The target is a fluoroacetyl-CoA-specific thioesterase-like domain-containing protein from Eubacteriaceae.

Target sequence: MEKLIGKTGEAKIIVEKEHTAKCVKSGDLEVFATPMMIALMEEAACNLIQKGLKAGETTVGVQIDVKHIAPTPIGNEARAKATLLEADGKKLTFEVEASDGKGVIGKGRHKRMVVDQERFLKNAIK

Starting minibinder sequence: GKLKEFLEELEEEAEEAVEEIVKNIKTEEEFDEFFKEFKKKMREMAAEFFEENPEYNNPEATMDIFVAFYDLFNDLFDAFEASQKKRKALQ

This is the structural model for those sequences.
Amino acid sequence: MEKLIGKTGEAKIIVEKEHTAKCVKSGDLEVFATPMMIALMEEAACNLIQKGLKAGETTVGVQIDVKHIAPTPIGNEARAKATLLEADGKKLTFEVEASDGKGVIGKGRHKRMVVDQERFLKNAIK
Amino acid sequence: GKLKEFLEELEEEAEEAVEEIVKNIKTEEEFDEFFKEFKKKMREMAAEFFEENPEYNNPEATMDIFVAFYDLFNDLFDAFEASQKKRKALQ
Repeated sequence: MEKLIGKTGEAKIIVEKEHTAKCVKSGDLEVFATPMMIALMEEAACNLIQKGLKAGETTVGVQIDVKHIAPTPIGNEARAKATLLEADGKKLTFEVEASDGKGVIGKGRHKRMVVDQERFLKNAIK
Repeated sequence: GKLKEFLEELEEEAEEAVEEIVKNIKTEEEFDEFFKEFKKKMREMAAEFFEENPEYNNPEATMDIFVAFYDLFNDLFDAFEASQKKRKALQ
């Protein structure tokens, strides 16, 4: 995990109807939904740290603090980057950014916790 | 500070819960109910802490509390599993 500090993960999506604020009920307009931009940022973080995880480990999102500053219409590609800034035991801190063909559409910070998959699910279900 | 003291209170609560598990919790059904009530109590304690100490409604304090919850919940699981394994080994 520490070897990944300063490294960047990425994810991309073509914005379709299913990804719009109207479709996910986060607004009235058919533009890329803020929750979907956040999901893309989380995917970028997960793509980076996958190779640093031990067998049976995963991460869960704990905190997200971002701004969504520009709309992206249907048909356009959105991209997210997540840079690992800190790894402290189970605690991971990322800088996250999203962009489309016109430039930056959002950025901020994201925190994840490393957990054992089976144990975390047992804690959640019981 | 106040966060450190709160985390210590959570640890004390978990220590008492582990003792109860070792002494009195024998079946998976009993553990499931006990664990459910323990989780509810831990969440109530955190909600009260944030209400009384709004300056700790921040990313670092939140992360520390979530890590503590995860670790302490695992301690209860570990205690029950160890107790079951020991009982099985004596048969």

Every structure and every effect on binding described here comes from computation, not from an experiment.

What do M63Q and E81K, both in the binder's third helix, do to the starting design? They make it a poorer predicted binder. Q63 gains a hydrogen bond to the backbone of the target's R112, but gives up methionine's hydrophobic contact with target M113. Binder E81 forms a salt bridge with target R119, whereas K81 puts a positive charge beside target K122. Either cost could explain the result, and the starting design remains the baseline.

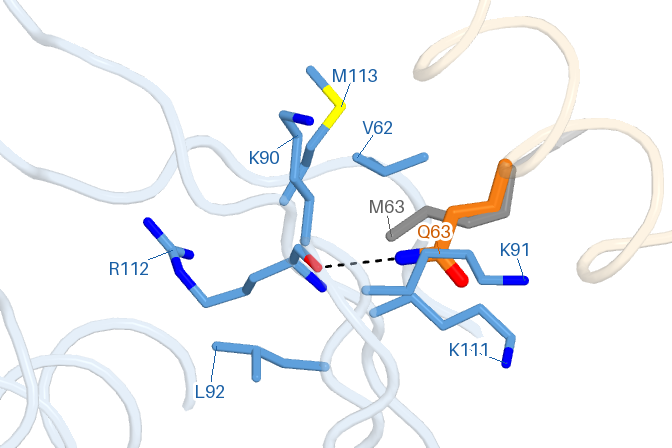
M63Q near target V62, K91, R112 and M113, with the old side chain in gray, the new one in orange and target residues in blue. Here and below, any dashes link polar atoms that lie close in one sampled model; only those that persist from model to model count as bonds in the text.

How do V67I and Y70F fare, a turn apart on that helix? The modelled interface deteriorates sharply, and the binder can no longer be placed reliably. In the baseline, V67 rests against the target's K91 and M113. Y70 nestles among target K90, M113, V115 and F120 and hydrogen-bonds to the backbone of D116. Phenylalanine lacks the hydroxyl for that bond and isoleucine adds bulk, so both are plausible culprits.

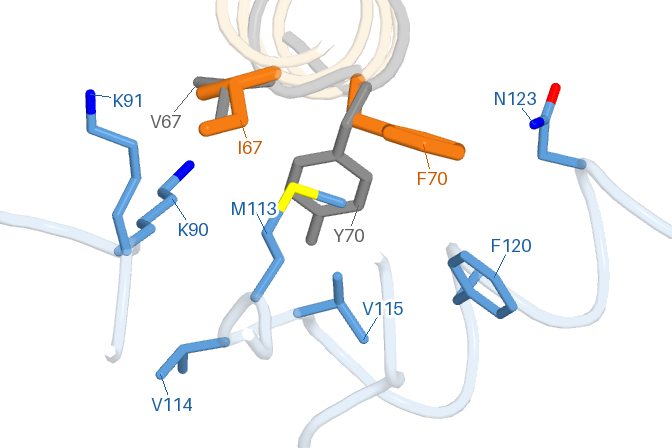
Y70F and V67I beside target K90, K91, M113, V115 and F120.

What about F73Y with D78N, further along the third helix? Predicted binding is essentially unchanged, and the baseline stays. Tyrosine leans on the target's N123 as phenylalanine does. N78 replaces aspartate's salt bridge to target R119 with a hydrogen bond, suggesting that a neutral partner can serve this arginine too.

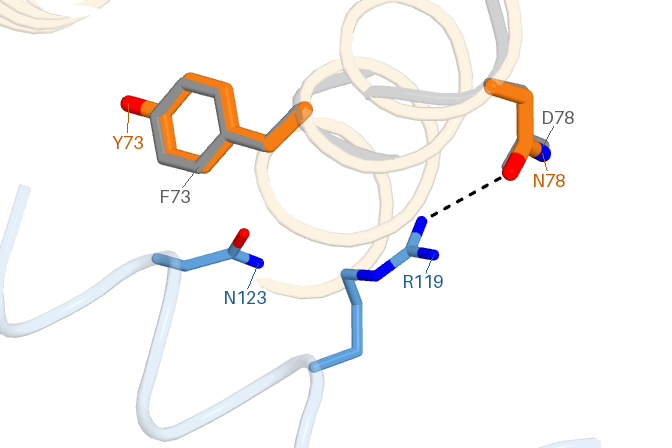
F73Y and D78N with target R119 and N123.

What happens with Y70N and D78L? The pair is predicted to weaken binding severely, leaving no trustworthy model of the complex. Asparagine is polar but much too short to fill the tyrosine's place against the target's M113, V115 and F120. Leucine can offer target R119 neither a charge nor a side-chain hydrogen bond. The two likely losses cannot be separated here.

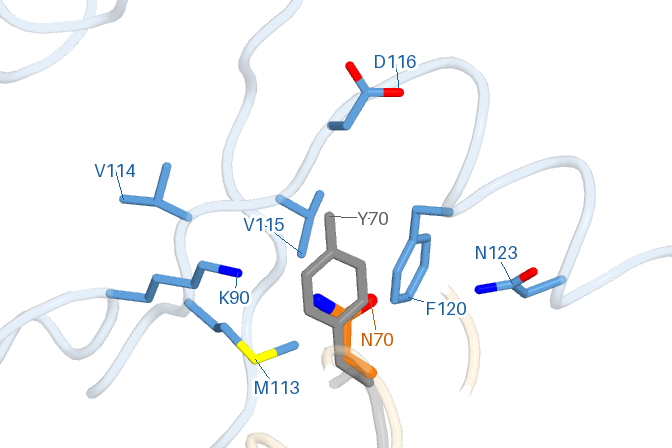
Y70N amid target K90, M113, V115, D116 and F120.

Do the hydrophobic swaps M63L and F73M matter? Expected affinity hardly moves, and neither is kept. L63 still lies against the target's V62 and K91, trading M113 for K111, while binder E60 also comes to touch K111. M73 retains the contact with target N123, so an aromatic ring seems optional there.

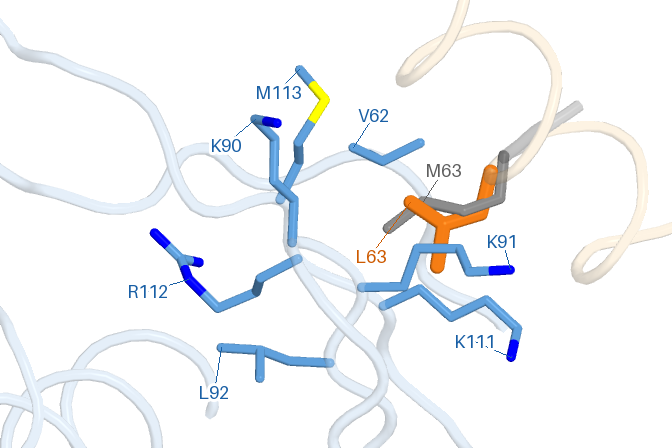
M63L near target V62, K91, K111 and M113.

How does the binder respond to D32Q in its second helix and F73Q in its third? The modelled interface holds about level, so the baseline is unchanged. D32 makes a salt bridge with the target's K126, which Q32 only grazes, and Q73 still meets target N123. Binder F77 and E81 also let go of target R119. Apparently some of these charge pairs can be spared.

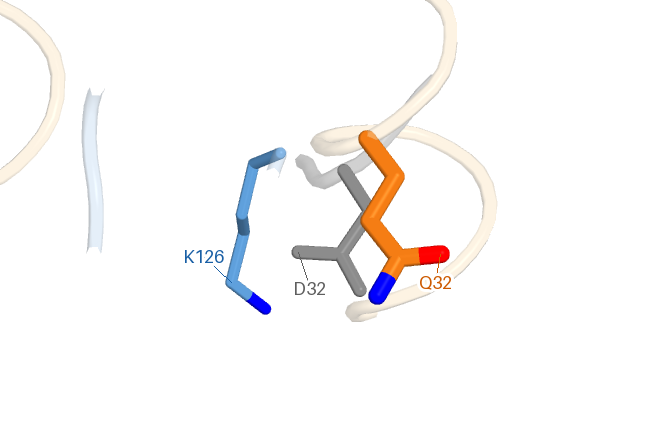
D32Q beside target K126.

What comes of E28L in the second helix and D71W in the third? They are expected to reduce affinity drastically, and no dependable binding arrangement emerges. Each removes an acid paired with a target lysine: E28 with K126, and D71 with K90. Tryptophan also brings a bulky ring next to the binder's Y70, where it may not fit, though that is only an inference.

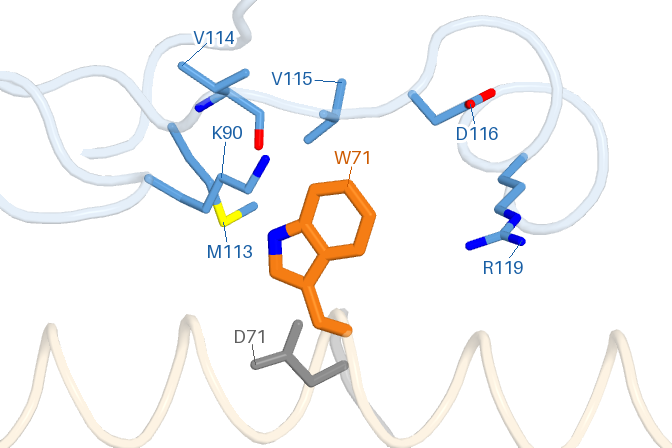
D71W near target K90, V115, D116 and R119.

And if the substitutions are D71E and F77E? Predicted binding stays much the same, and they are set aside. E71 preserves the salt bridge to the target's K90 despite its extra length. F77 spreads over target R119, K122, N123 and K126, while E77 instead forms a salt bridge with R119, which binder E81 releases. An acid appears to be a fair exchange for the ring on this positively charged surface.

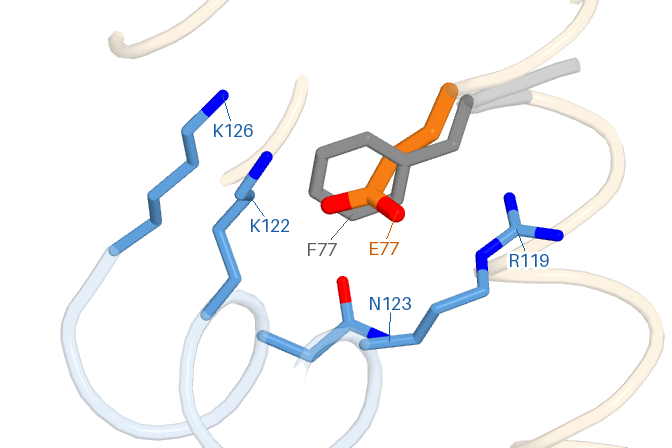
F77E facing target R119, K122, N123 and K126.

Where do E28W and F73R lead? To a poorer predicted binder. W28 lies against the target's K126 without glutamate's salt bridge, and R73 gains a hydrogen bond to target N123. Meanwhile, binder F35 and K39 both lose their hold on N123, and F77 leaves target R119. The new bond may come at the expense of more useful contacts.

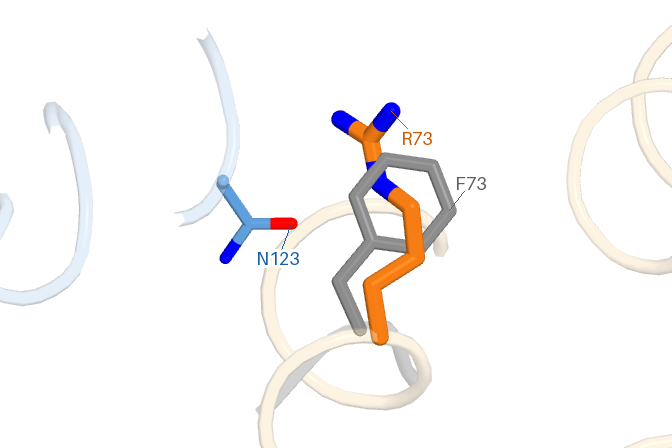
F73R next to target N123.

What is the effect of F66M with F73Q, both in the third helix? This trial is predicted to strengthen binding, and both substitutions enter the baseline. M66 covers the target's V62 as phenylalanine did, Q73 only brushes target N123, and binder V67 gains a contact with target K90. A flexible methionine may let the helix settle more closely. Still, F73Q has only been seen with other substitutions, so the credit belongs to the pair.

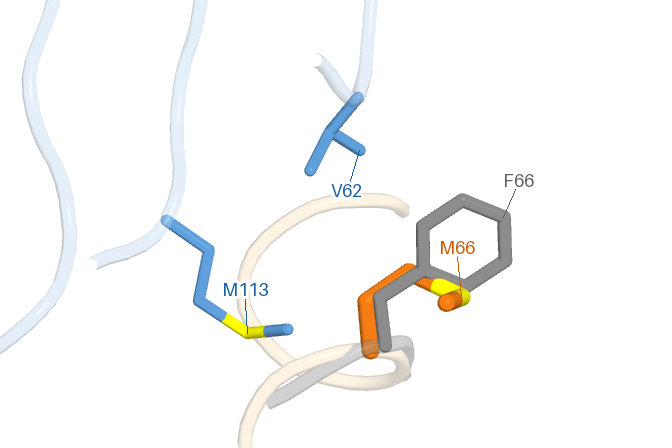
F66M beside target V62 and M113.

How does the new baseline take P59I and F77M, also in the third helix? The modelled interface deteriorates. I59 touches the target's Q63 and K111, just as proline does, while M77 keeps only K122 of the ring's target partners. Binder E81 shifts its salt bridge from target R119 to K122. The contacts leave the cause open, although proline's rigidity may help shape this end of the helix.

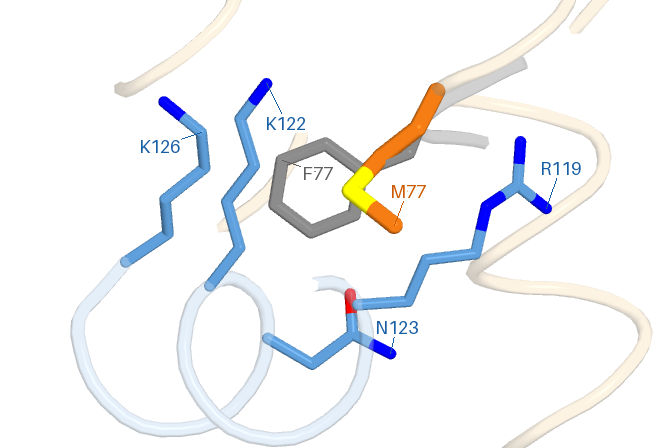
F77M with target R119, K122, N123 and K126.

What follows from K39L in the second helix and D78A in the third? They are predicted to impair binding greatly. K39 hydrogen-bonds to the backbone of the target's N123 and K126, and D78 pairs with target R119, but neither replacement keeps a lasting contact. Binder E28 and F35 also lose target K126 and N123, respectively. Stripping both polar groups seems to loosen the grip on this end of the target.

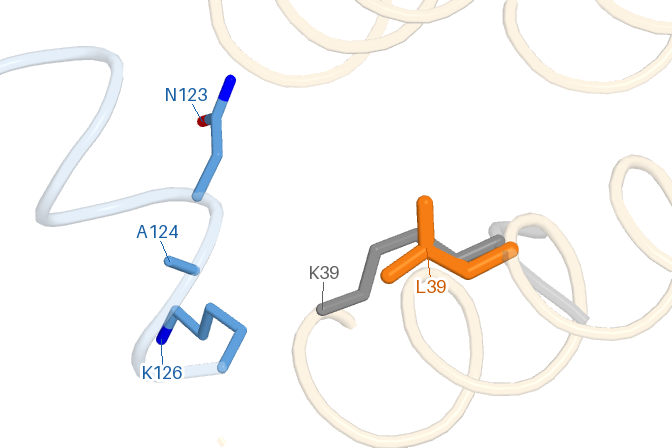
K39L near target N123, A124 and K126.

What about K39E with D64N, the latter in the third helix? Again, expected affinity falls steeply. Lysine can donate hydrogen bonds to backbone carbonyls, whereas glutamate cannot, and E39 merely skims the target's N123 and K126. N64 turns a salt bridge with target K91 into a hydrogen bond, and binder E28 loses target K126. Two large setbacks now implicate K39, though neither isolates it.

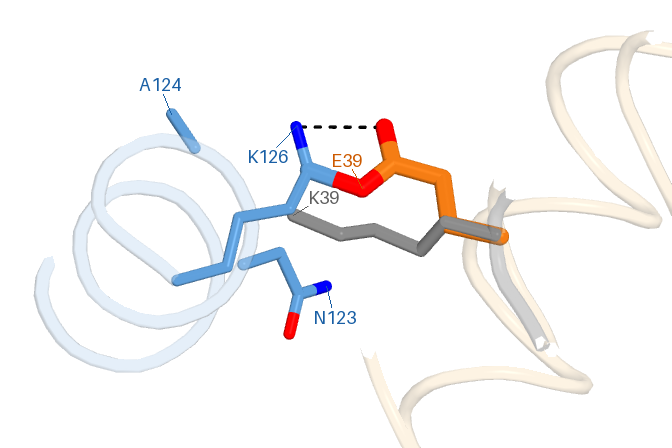
K39E near target N123, A124 and K126.

How do D32E in the second helix and E60R in the third compare with the baseline? They are predicted to weaken binding. E32 keeps aspartate's salt bridge with the target's K126, and R60 exchanges a glancing contact with target K111 for a salt bridge with target E86. However, binder E28 loses K126, and both F77 and E81 lose target R119. A new charge pair does not guarantee a better overall fit.

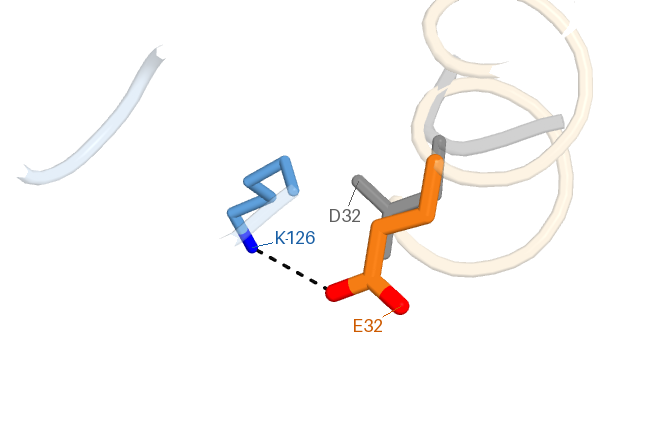
D32E beside target K126.

What happens when the neighbors F77E and D78Y are combined? Predicted affinity is about even with the baseline, which stays in place. E77 forms salt bridges with the target's K122 and K126, and binder E81 also pairs with K122. Y78 lies against target R119 in place of a salt bridge, while binder N74 loses that arginine. The gains and losses appear to balance.

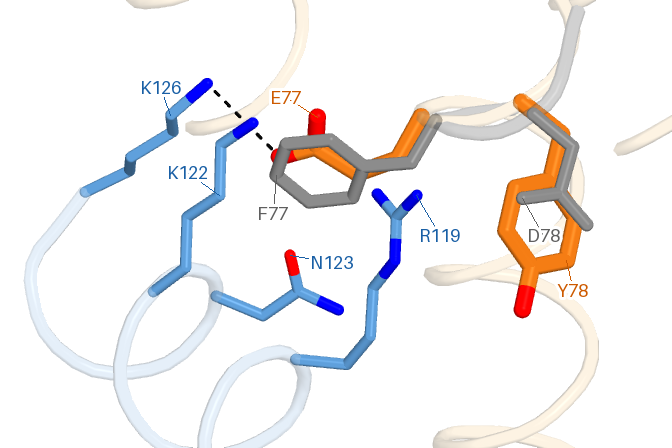
F77E and D78Y with target R119, K122, N123 and K126.

What do M63G and Y70W do? The modelled interface deteriorates badly, to the point that the binder's position is uncertain. Glycine removes the side chain resting on the target's V62, K91, K111 and M113, and may destabilize the helix. Tryptophan puts a larger ring, with no hydroxyl, where tyrosine fits against target V115 and F120 and bonds to the D116 backbone. Either could be enough.

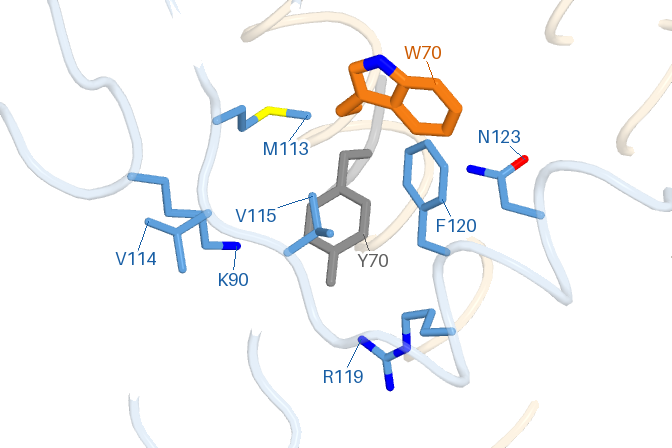
Y70W amid target K90, M113, V115 and F120.

What results from M42L in the second helix and F77G in the third? The design is a better predicted binder and becomes the baseline. Neither methionine nor leucine at binder position 42 has a persistent target contact. G77 gives up the ring's contacts with the target's R119, K122, N123 and K126, and binder E81 loses its salt bridge to R119. These losses do not explain the gain. Leucine may adjust the binder's own packing, or removing the ring may make room for nearby side chains.

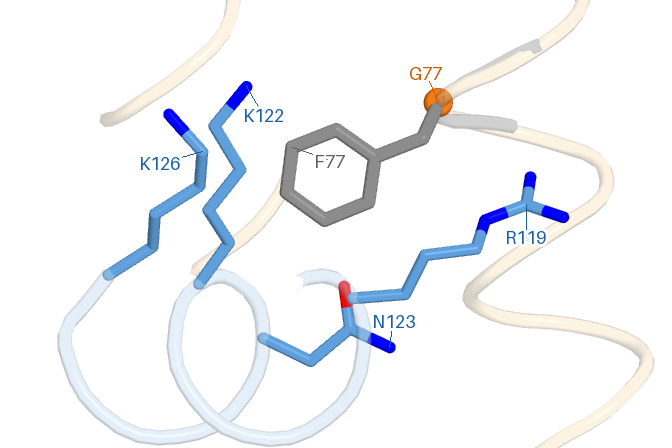
F77G opposite target R119, K122, N123 and K126.

How do F35L in the second helix and D78Q in the third fare? They are expected to reduce affinity considerably. F35 spans the target's N123 and K126, but the smaller leucine reaches only K126, which binder F31 now loses. Q78 makes only slight contact with target R119 in place of the salt bridge. With F77 gone, these contacts may matter more.

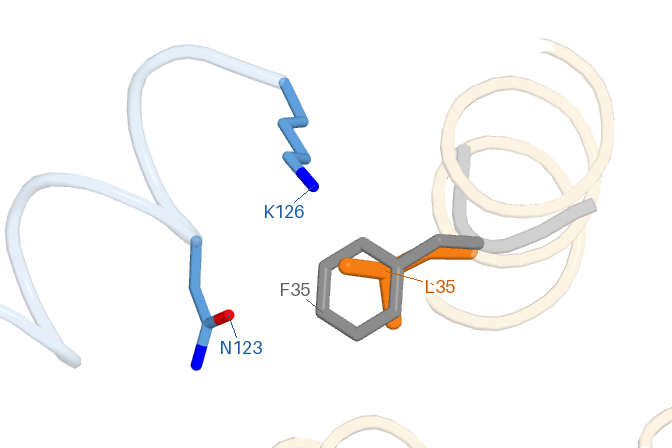
F35L beside target N123 and K126.

The best design overall carries M42L, F66M, F73Q and F77G. It is a far better predicted binder than the starting design, and its interface is modelled with confidence.

Final sequence: GKLKEFLEELEEEAEEAVEEIVKNIKTEEEFDEFFKEFKKKLREMAAEFFEENPEYNNPEATMDIMVAFYDLQNDLGDAFEASQKKRKALQ

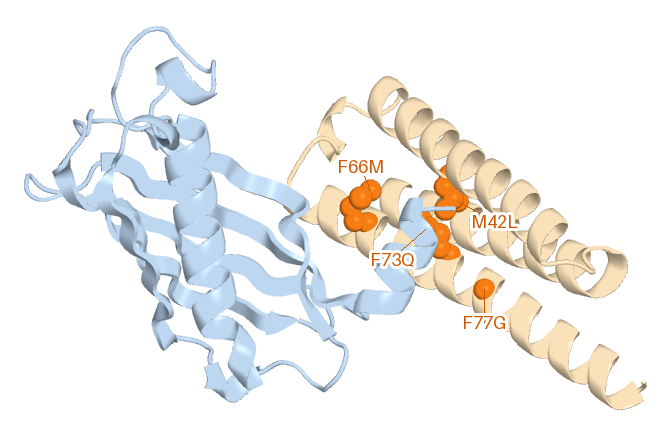
The whole final complex, with the target in pale blue, the binder in pale orange and side chains that differ from the start as orange spheres.

Against this target, the predictions favor a hydrophobic strip on the binder's third helix. P59, M63, M66 and V67 cover the target's strands around V62, Q63, K91, K111 and M113, with leucine tolerated at binder position 63. Binder Y70 combines a ring against target M113, V115 and F120 with a hydrogen bond to the D116 backbone. Every trial replacing it fares far worse, though always alongside another substitution.

Around that strip, the predictions favor acids facing the target's positive charges: binder D32 with K126, D64 with K91, D71 with K90, and D78 with R119. Glutamate is tolerated at binder position 71, as are asparagine and tyrosine at 78, both of which stay in contact with R119. Binder N74 adds hydrogen bonds to target R119 and N123. On the second helix, F31 and F35 supply aromatic surface against target K126, and K39 supplies a donor for the backbone of target N123 and K126.

Binder positions 73 and 77 need no large hydrophobic side chain. The predictions argue against replacing Y70 or K39, shrinking F35, putting a bulky ring at 71, losing the contact between position 78 and target R119, or adding positive charge near target K122, with the caveat that each was tried only as half of a pair.